# A minibinder at the surface of a universal stress protein

The target is a universal stress protein family member from Actinomycetes.

Target sequence: MAGRIVVGVDGSEPSLKALTWAAGQAALTGDSLRAVIAWEYPASWTTAPGVPPDFNPELLAEQILDESLAKALDPAVAAGVTRTVVSGNPAQALIDQAEGASLLVVGDRGHSGFKAAVLGSVSTRVAQHAPCPVVVVRGA

Starting binder: EEEELFVYAQLFLNPGGLNPVIYISEDAPEEKSYEIFNRIIAIFRRLRERYRERRRERRRERQ

Here is the predicted structure of the unmutated complex.
Amino acid sequence: MAGRIVVGVDGSEPSLKALTWAAGQAALTGDSLRAVIAWEYPASWTTAPGVPPDFNPELLAEQILDESLAKALDPAVAAGVTRTVVSGNPAQALIDQAEGASLLVVGDRGHSGFKAAVLGSVSTRVAQHAPCPVVVVRGA
Amino acid sequence: EEEELFVYAQLFLNPGGLNPVIYISEDAPEEKSYEIFNRIIAIFRRLRERYRERRRERRRERQ
């Protein structure tokens, strides 16, 4: 049976690098690829500038995921990726999605602002708690 | 020894058993990164299978 590779996406450059790497590995092994983005709903988010009053964070997350796939992958490859949008803490969402997976792939940082040599909080939690092997794609 | 500069691994013992974390530099040659990763993961999968078998054997021995 072909396995499942899960990759975490947040629209950042490190996550795009992780997405590209994960797709290459999936192609080599025949595993399916699932791209996961997590969102959290702050109380005031619906009134944020640039978001229509009837727009929700889930739909924004879907757009970020679609844009990330288009940036990181050829269209034919992107069409084969399973898109998963979940609500909740990003690290916990990835750990949950990794249950039963062959591999979990993440970037070394998101929008954390830490220096390049320091892993982000998401990648650190995933590395320590994931139920399957983890790849961290390190960037500059 | 260029491969050592681009890829390294840590091993964690999580509730699900032995679990490798492999760090791959984005600067790594793409084909080499997949080759090295797949070699490492094959080794850890064999180790995980042996670890799980030993735990199962120990449970049977205890009754």

All structures and outcomes are computed rather than measured, each effect coming from a comparison of predicted interfaces.

## The paired strands

Under I22W, the binder's predicted affinity moves sharply downward from that of the starting design, the first template. Binder Ile22, in the second strand, forms backbone hydrogen bonds with target Val134 and Val136. With tryptophan, no reliable binding mode emerges, perhaps because the large ring obstructs strand pairing.

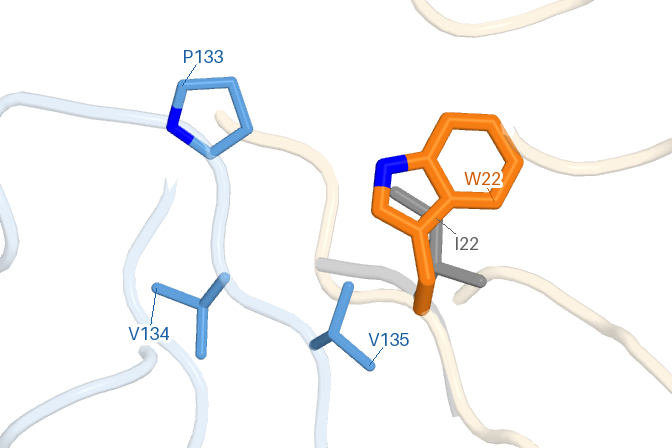
I22W beside target Pro133, Val134 and Val135, with the old side chain gray, the new one orange and target residues blue. The close-ups each come from a single predicted structure, whose polar contacts are dashed; the description keeps to bonds found in a majority of the models.

Once P20W is made, the binder is expected to grip more loosely than the template does. Pro20, in the same binder strand, rests against target Pro133 and pairs with the Val134 backbone. The variant's placement is uncertain; tryptophan may be too bulky here as well.

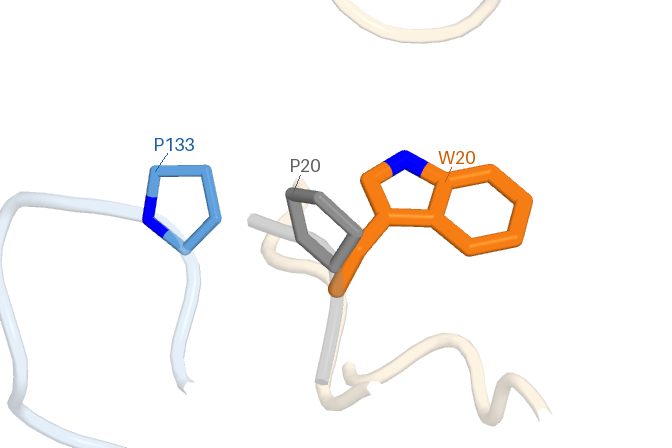
P20W beside target Pro133.

Compared with the template, I24D, S33V, N38H and I41Q together give far worse predicted binding. Binder Ile24 ordinarily covers target Trp21 and Val135, while the helix residues Ser33, Asn38 and Ile41 meet target Trp21, Gln25 and Pro133, respectively. No convincing complex forms. Burying aspartate could be costly, but this step isolates no single edit.

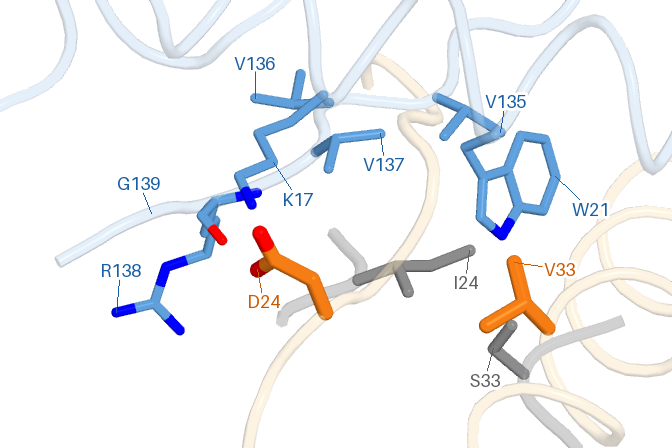
I24D and S33V laid onto the template's pose, near target Trp21 and Val135 through Gly139.

## The flanks of the strand pair

With Y8Q, predicted affinity holds steady. Tyr8, in the binder's first strand, leans on target Arg138, which glutamine scarcely reaches. That aromatic contact appears dispensable, and the template stays unchanged.

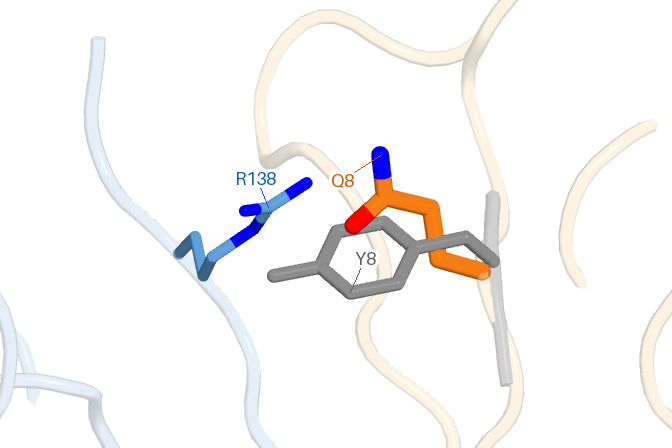
Y8Q beside target Arg138.

Under G16H and E26A, both in binder loops, computed affinity hardly moves. His16 gains contact with target Pro131. Ala26 gives up contacts with target Gly139 and Ala140 but still touches Lys17 and bonds to the Arg138 backbone. Gains and losses may cancel, and the pair is not adopted.

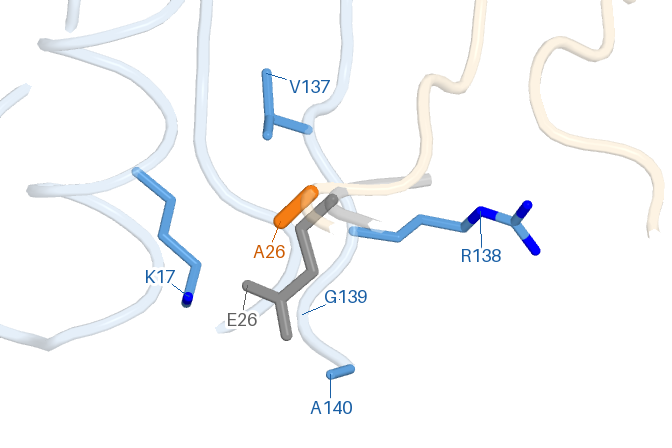
E26A near target Lys17, Arg138, Gly139 and Ala140.

Once Y34Q and R48E are made in the helix, the modelled grip is about as tight as that of the template, which is retained. Binder Gln34 preserves tyrosine's contacts with target Trp21, Gly24 and Leu28, though not Gln25, suggesting that the ring is optional. Binder position 48 makes no lasting contact either way.

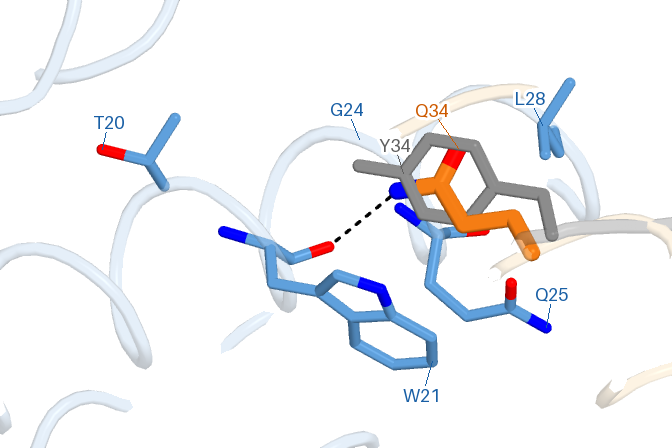
Y34Q among target Trp21, Gly24, Gln25 and Leu28.

Set against the template, Y23Q with E26I is predicted to bind worse. The binder shifts, and both positions disengage: Tyr23 had covered target Val136 and Arg138, and Glu26 had met target Lys17 and the chain's end. Either loss could loosen this end of the strand pair.

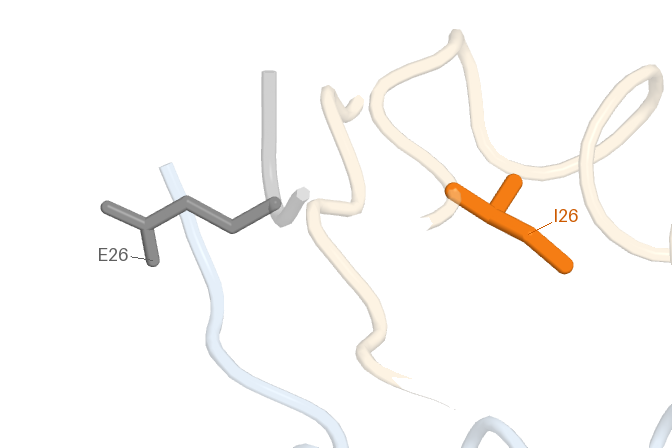
E26I with the old binder laid onto the new pose and no target residue close enough to draw.

## The loop, helix and central strand

Through P15E, G16H, S25E and Y34H, predicted affinity rises, and this variant becomes the template. In the binder's loop, Glu15 hydrogen-bonds to target His129 and His16 lies against target Pro131. On the strand, Glu25 forms a salt bridge with target Arg138, while binder His34 moves its position's hydrogen bond from the target's Trp21 backbone to Gln25. The added polar pairings plausibly help, although the credit belongs to the group.

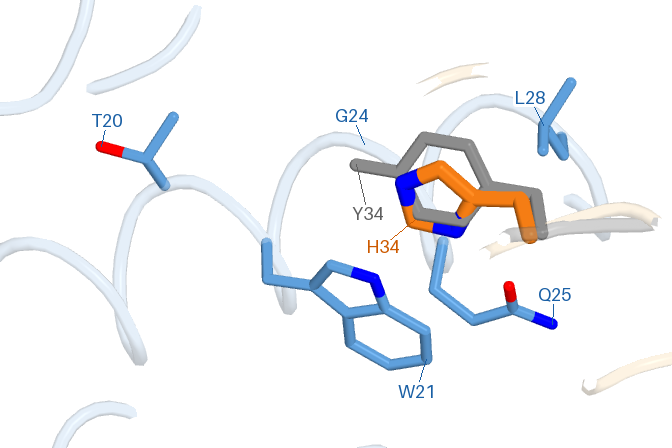
Y34H among target Trp21, Gly24, Gln25 and Leu28.

Under Y23M, predicted affinity stays level, and the template keeps tyrosine. Both side chains lie against target Val136, so a flexible nonpolar group seems an adequate substitute for the ring.

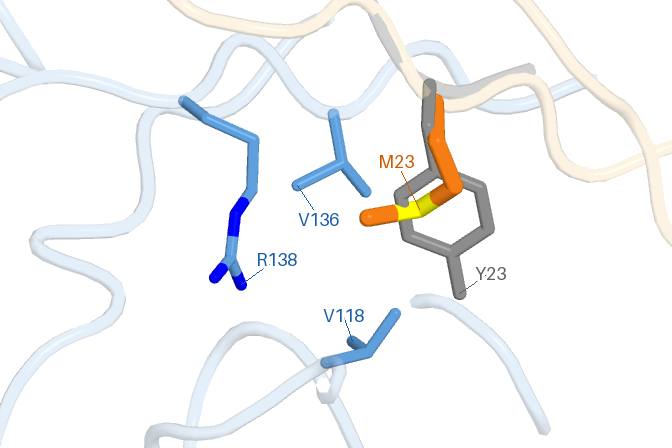
Y23M near target Val118, Val136 and Arg138.

Once S33Y and I41M are made, the binder is expected to hold far more loosely. Binder Met41 still meets target Pro133, but Tyr33 only grazes target Trp21 and loses serine's hydrogen bond to it. This suggests that a small polar residue suits position 33, without excluding a cost from methionine.

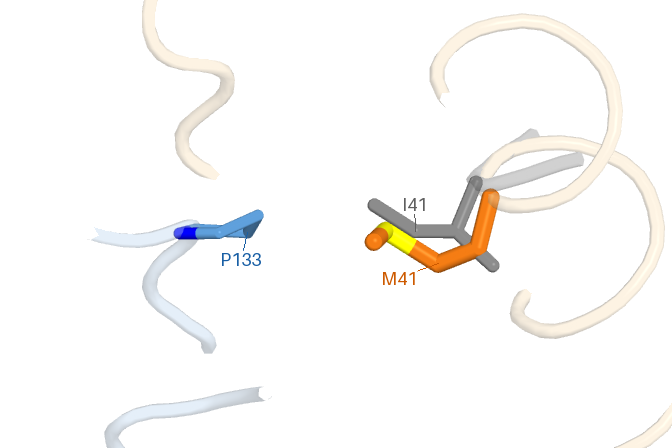
I41M beside target Pro133.

Relative to the template, E15W with F37E is computed to bind far worse. Binder Trp15 loses the hydrogen bond to target His129. On the binder's helix, Phe37 had fitted among target Trp21, Gln25, Leu103 and Val135. Glutamate bonds to Gln25 but loses Leu103 and brings charge into a largely nonpolar patch, a likely penalty.

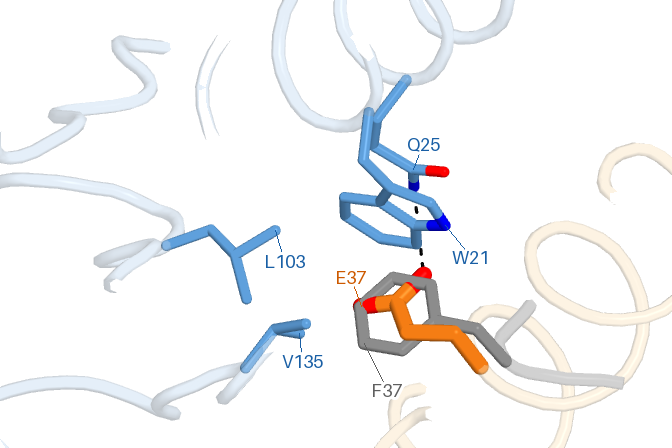
F37E among target Trp21, Gln25, Leu103 and Val135.

With E15L and S33D, predicted affinity falls steeply. The binder cannot be placed reliably, so its new contacts are unknown. The edits replace the hydrogen-bond partners of target His129 and Trp21, possibly weakening two separate anchors at once.

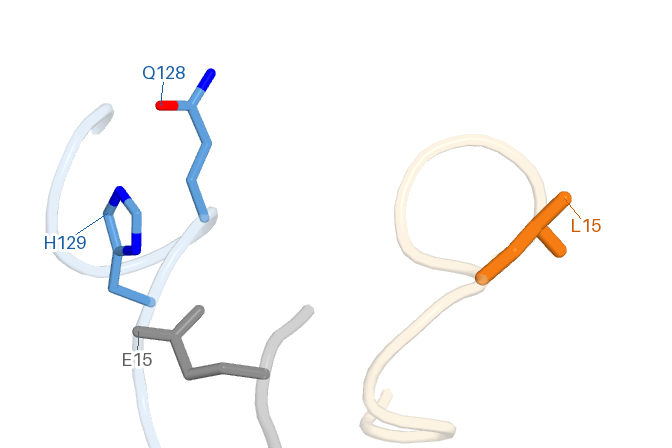
E15L laid onto the template's pose, near target Gln128 and His129.

Under P20L, predicted affinity moves upward, and the edit joins the template. Binder Leu20 keeps the backbone bond to target Val134 and leaves target Pro133, which binder Phe44 now touches. Leucine may let the strand and helix settle better than rigid proline does, without the bulk of tryptophan.

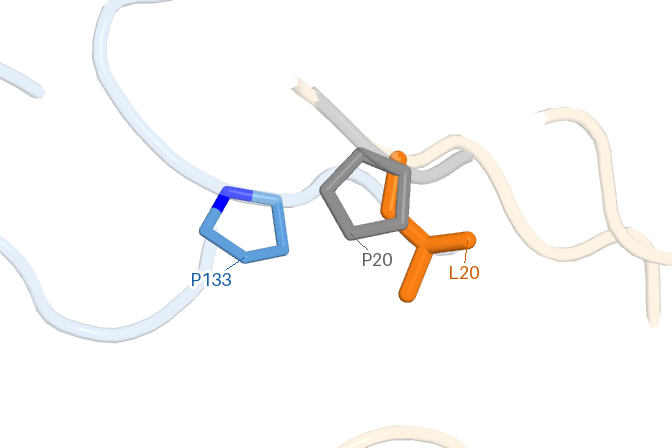
P20L beside target Pro133.

Once F37V and F44M are made, the modelled grip is looser than the new template's. Binder Val37 reaches only target Trp21, and Met44 loses target Pro133. The backbone bond from binder Glu26 to target Arg138 also disappears. The helix probably needs the coverage that one or both rings provide.

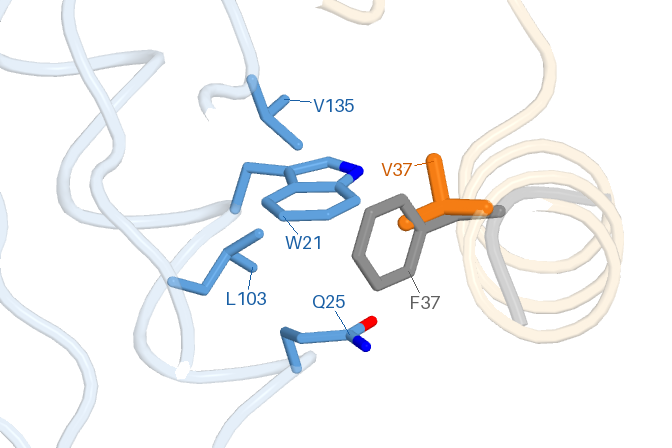
F37V with target Trp21, Gln25, Leu103 and Val135.

## The target's backbone and the periphery

Against the template, N14M comes out worse in predicted binding. Asn14, in the binder's loop, hydrogen-bonds to the backbone of target Gln128 and Ala130. Methionine touches target Gln128 and His129 but has no amide to make those bonds. Binder Phe12 also loses its packing and Glu15 its hydrogen bond, suggesting that asparagine positions its neighbours.

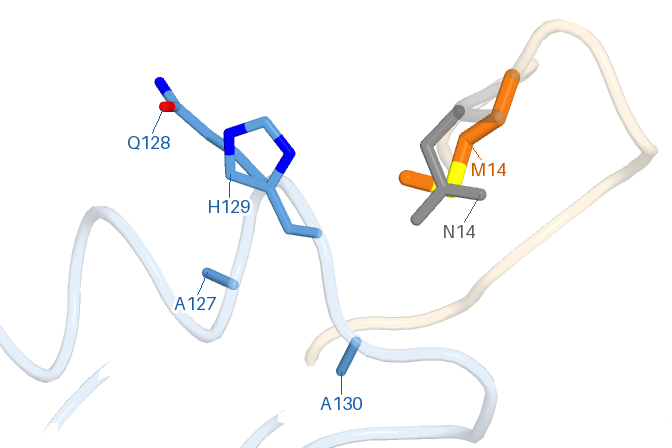
N14M beside target Ala127, Gln128, His129 and Ala130.

With I22N, computed affinity falls sharply, and no dependable complex remains. Asparagine is close to isoleucine in size but is polar and less inclined to form a strand. Taken with the tryptophan result, this suggests that binder position 22 needs a compact, nonpolar strand former.

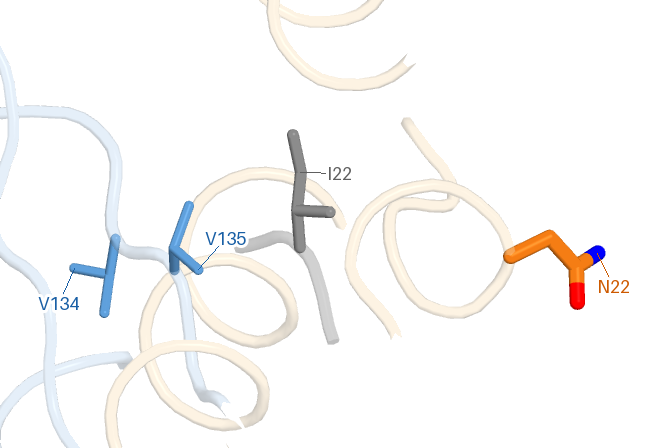
I22N laid onto the template's pose, beside target Val134 and Val135.

Under I22V and E26A, predicted affinity climbs, and both edits enter the template. Binder Val22, β-branched like isoleucine, keeps the backbone bonds to target Val134 and Val136, while Ala26 keeps the bond to target Arg138. E26A made little difference alongside G16H, which hints at a role for valine, but the backgrounds differ and no new contact explains the gain.

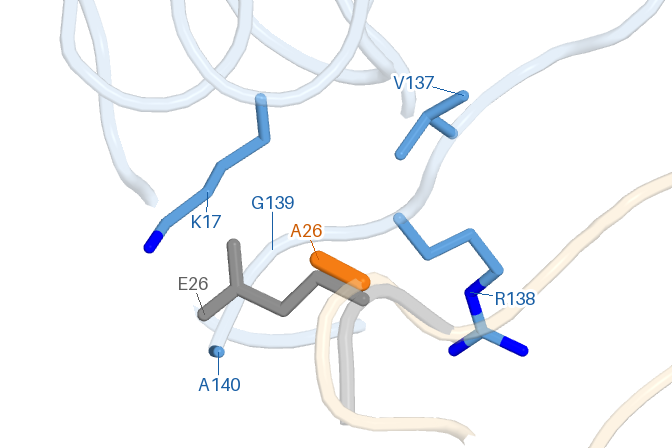
E26A near target Lys17 and Val137 through Ala140.

Once E4T is made, the binder is expected to grip about as tightly as before. This loop position has no persistent target contact with either side chain, and the edit is not kept.

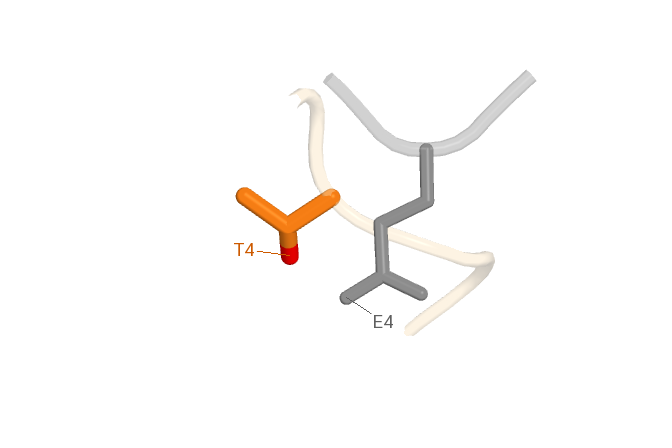
E4T, with no target residue close enough to draw.

Compared with the template, Y23R with S33R gives worse predicted binding. Binder Arg23 only brushes target Val136 and loses target Arg138, whose like charge may repel it. Binder Arg33 lies against target Trp21 without serine's hydrogen bond. Either edit could account for the decline.

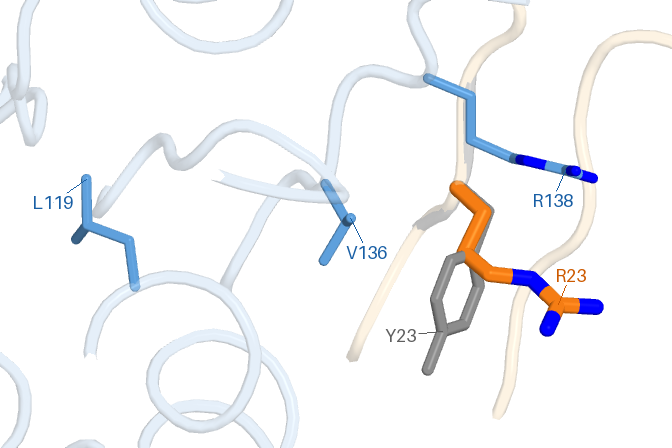
Y23R near target Leu119, Val136 and Arg138.

## The whole interface

The best design carries P15E, G16H, P20L, I22V, S25E, E26A and Y34H. Its interface is modelled with confidence, and it is predicted to bind far better than the starting design.

Final binder: EEEELFVYAQLFLNEHGLNLVVYIEADAPEEKSHEIFNRIIAIFRRLRERYRERRRERRRERQ

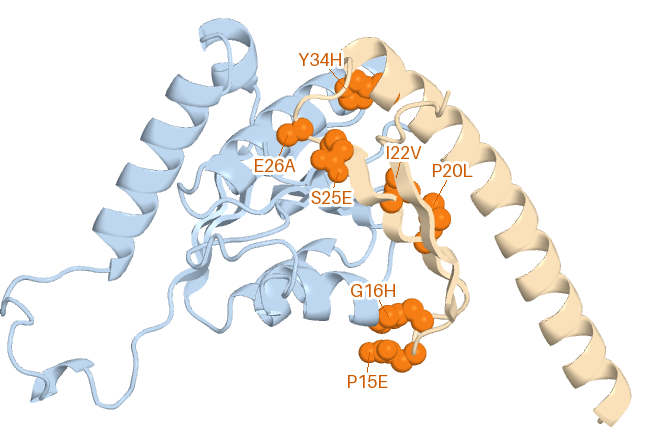
The final complex, with the target pale blue, the binder pale orange and side chains that differ from the start as orange spheres.

The predictions favor a binder strand paired with the target backbone from Val134 to Arg138. Along that binder strand, they prefer leucine at 20 and valine or isoleucine at 22, disfavoring tryptophan at either and asparagine at 22. Tyrosine or methionine serves at 23, and nonpolar Ile24 is retained. Alanine suffices at 26 to preserve the backbone bond.

Around the strand, the favored design uses binder Asn14 to bond to the target backbone and His16 to cover target Pro131, with glutamates at 15 and 25 facing target His129 and Arg138. Of these, only Asn14 is tested alone.

On the binder's helix, the predictions favor Phe37 in the nonpolar patch beside target Trp21, Ile41 and Phe44 over target Pro133, and hydrogen-bonding side chains at 33, 34 and 38. Every variant that replaces Ser33 or Phe37, or puts a charge at 23 or 24, has weaker predicted binding. These changes are best avoided, although each is seen only in combination with other edits.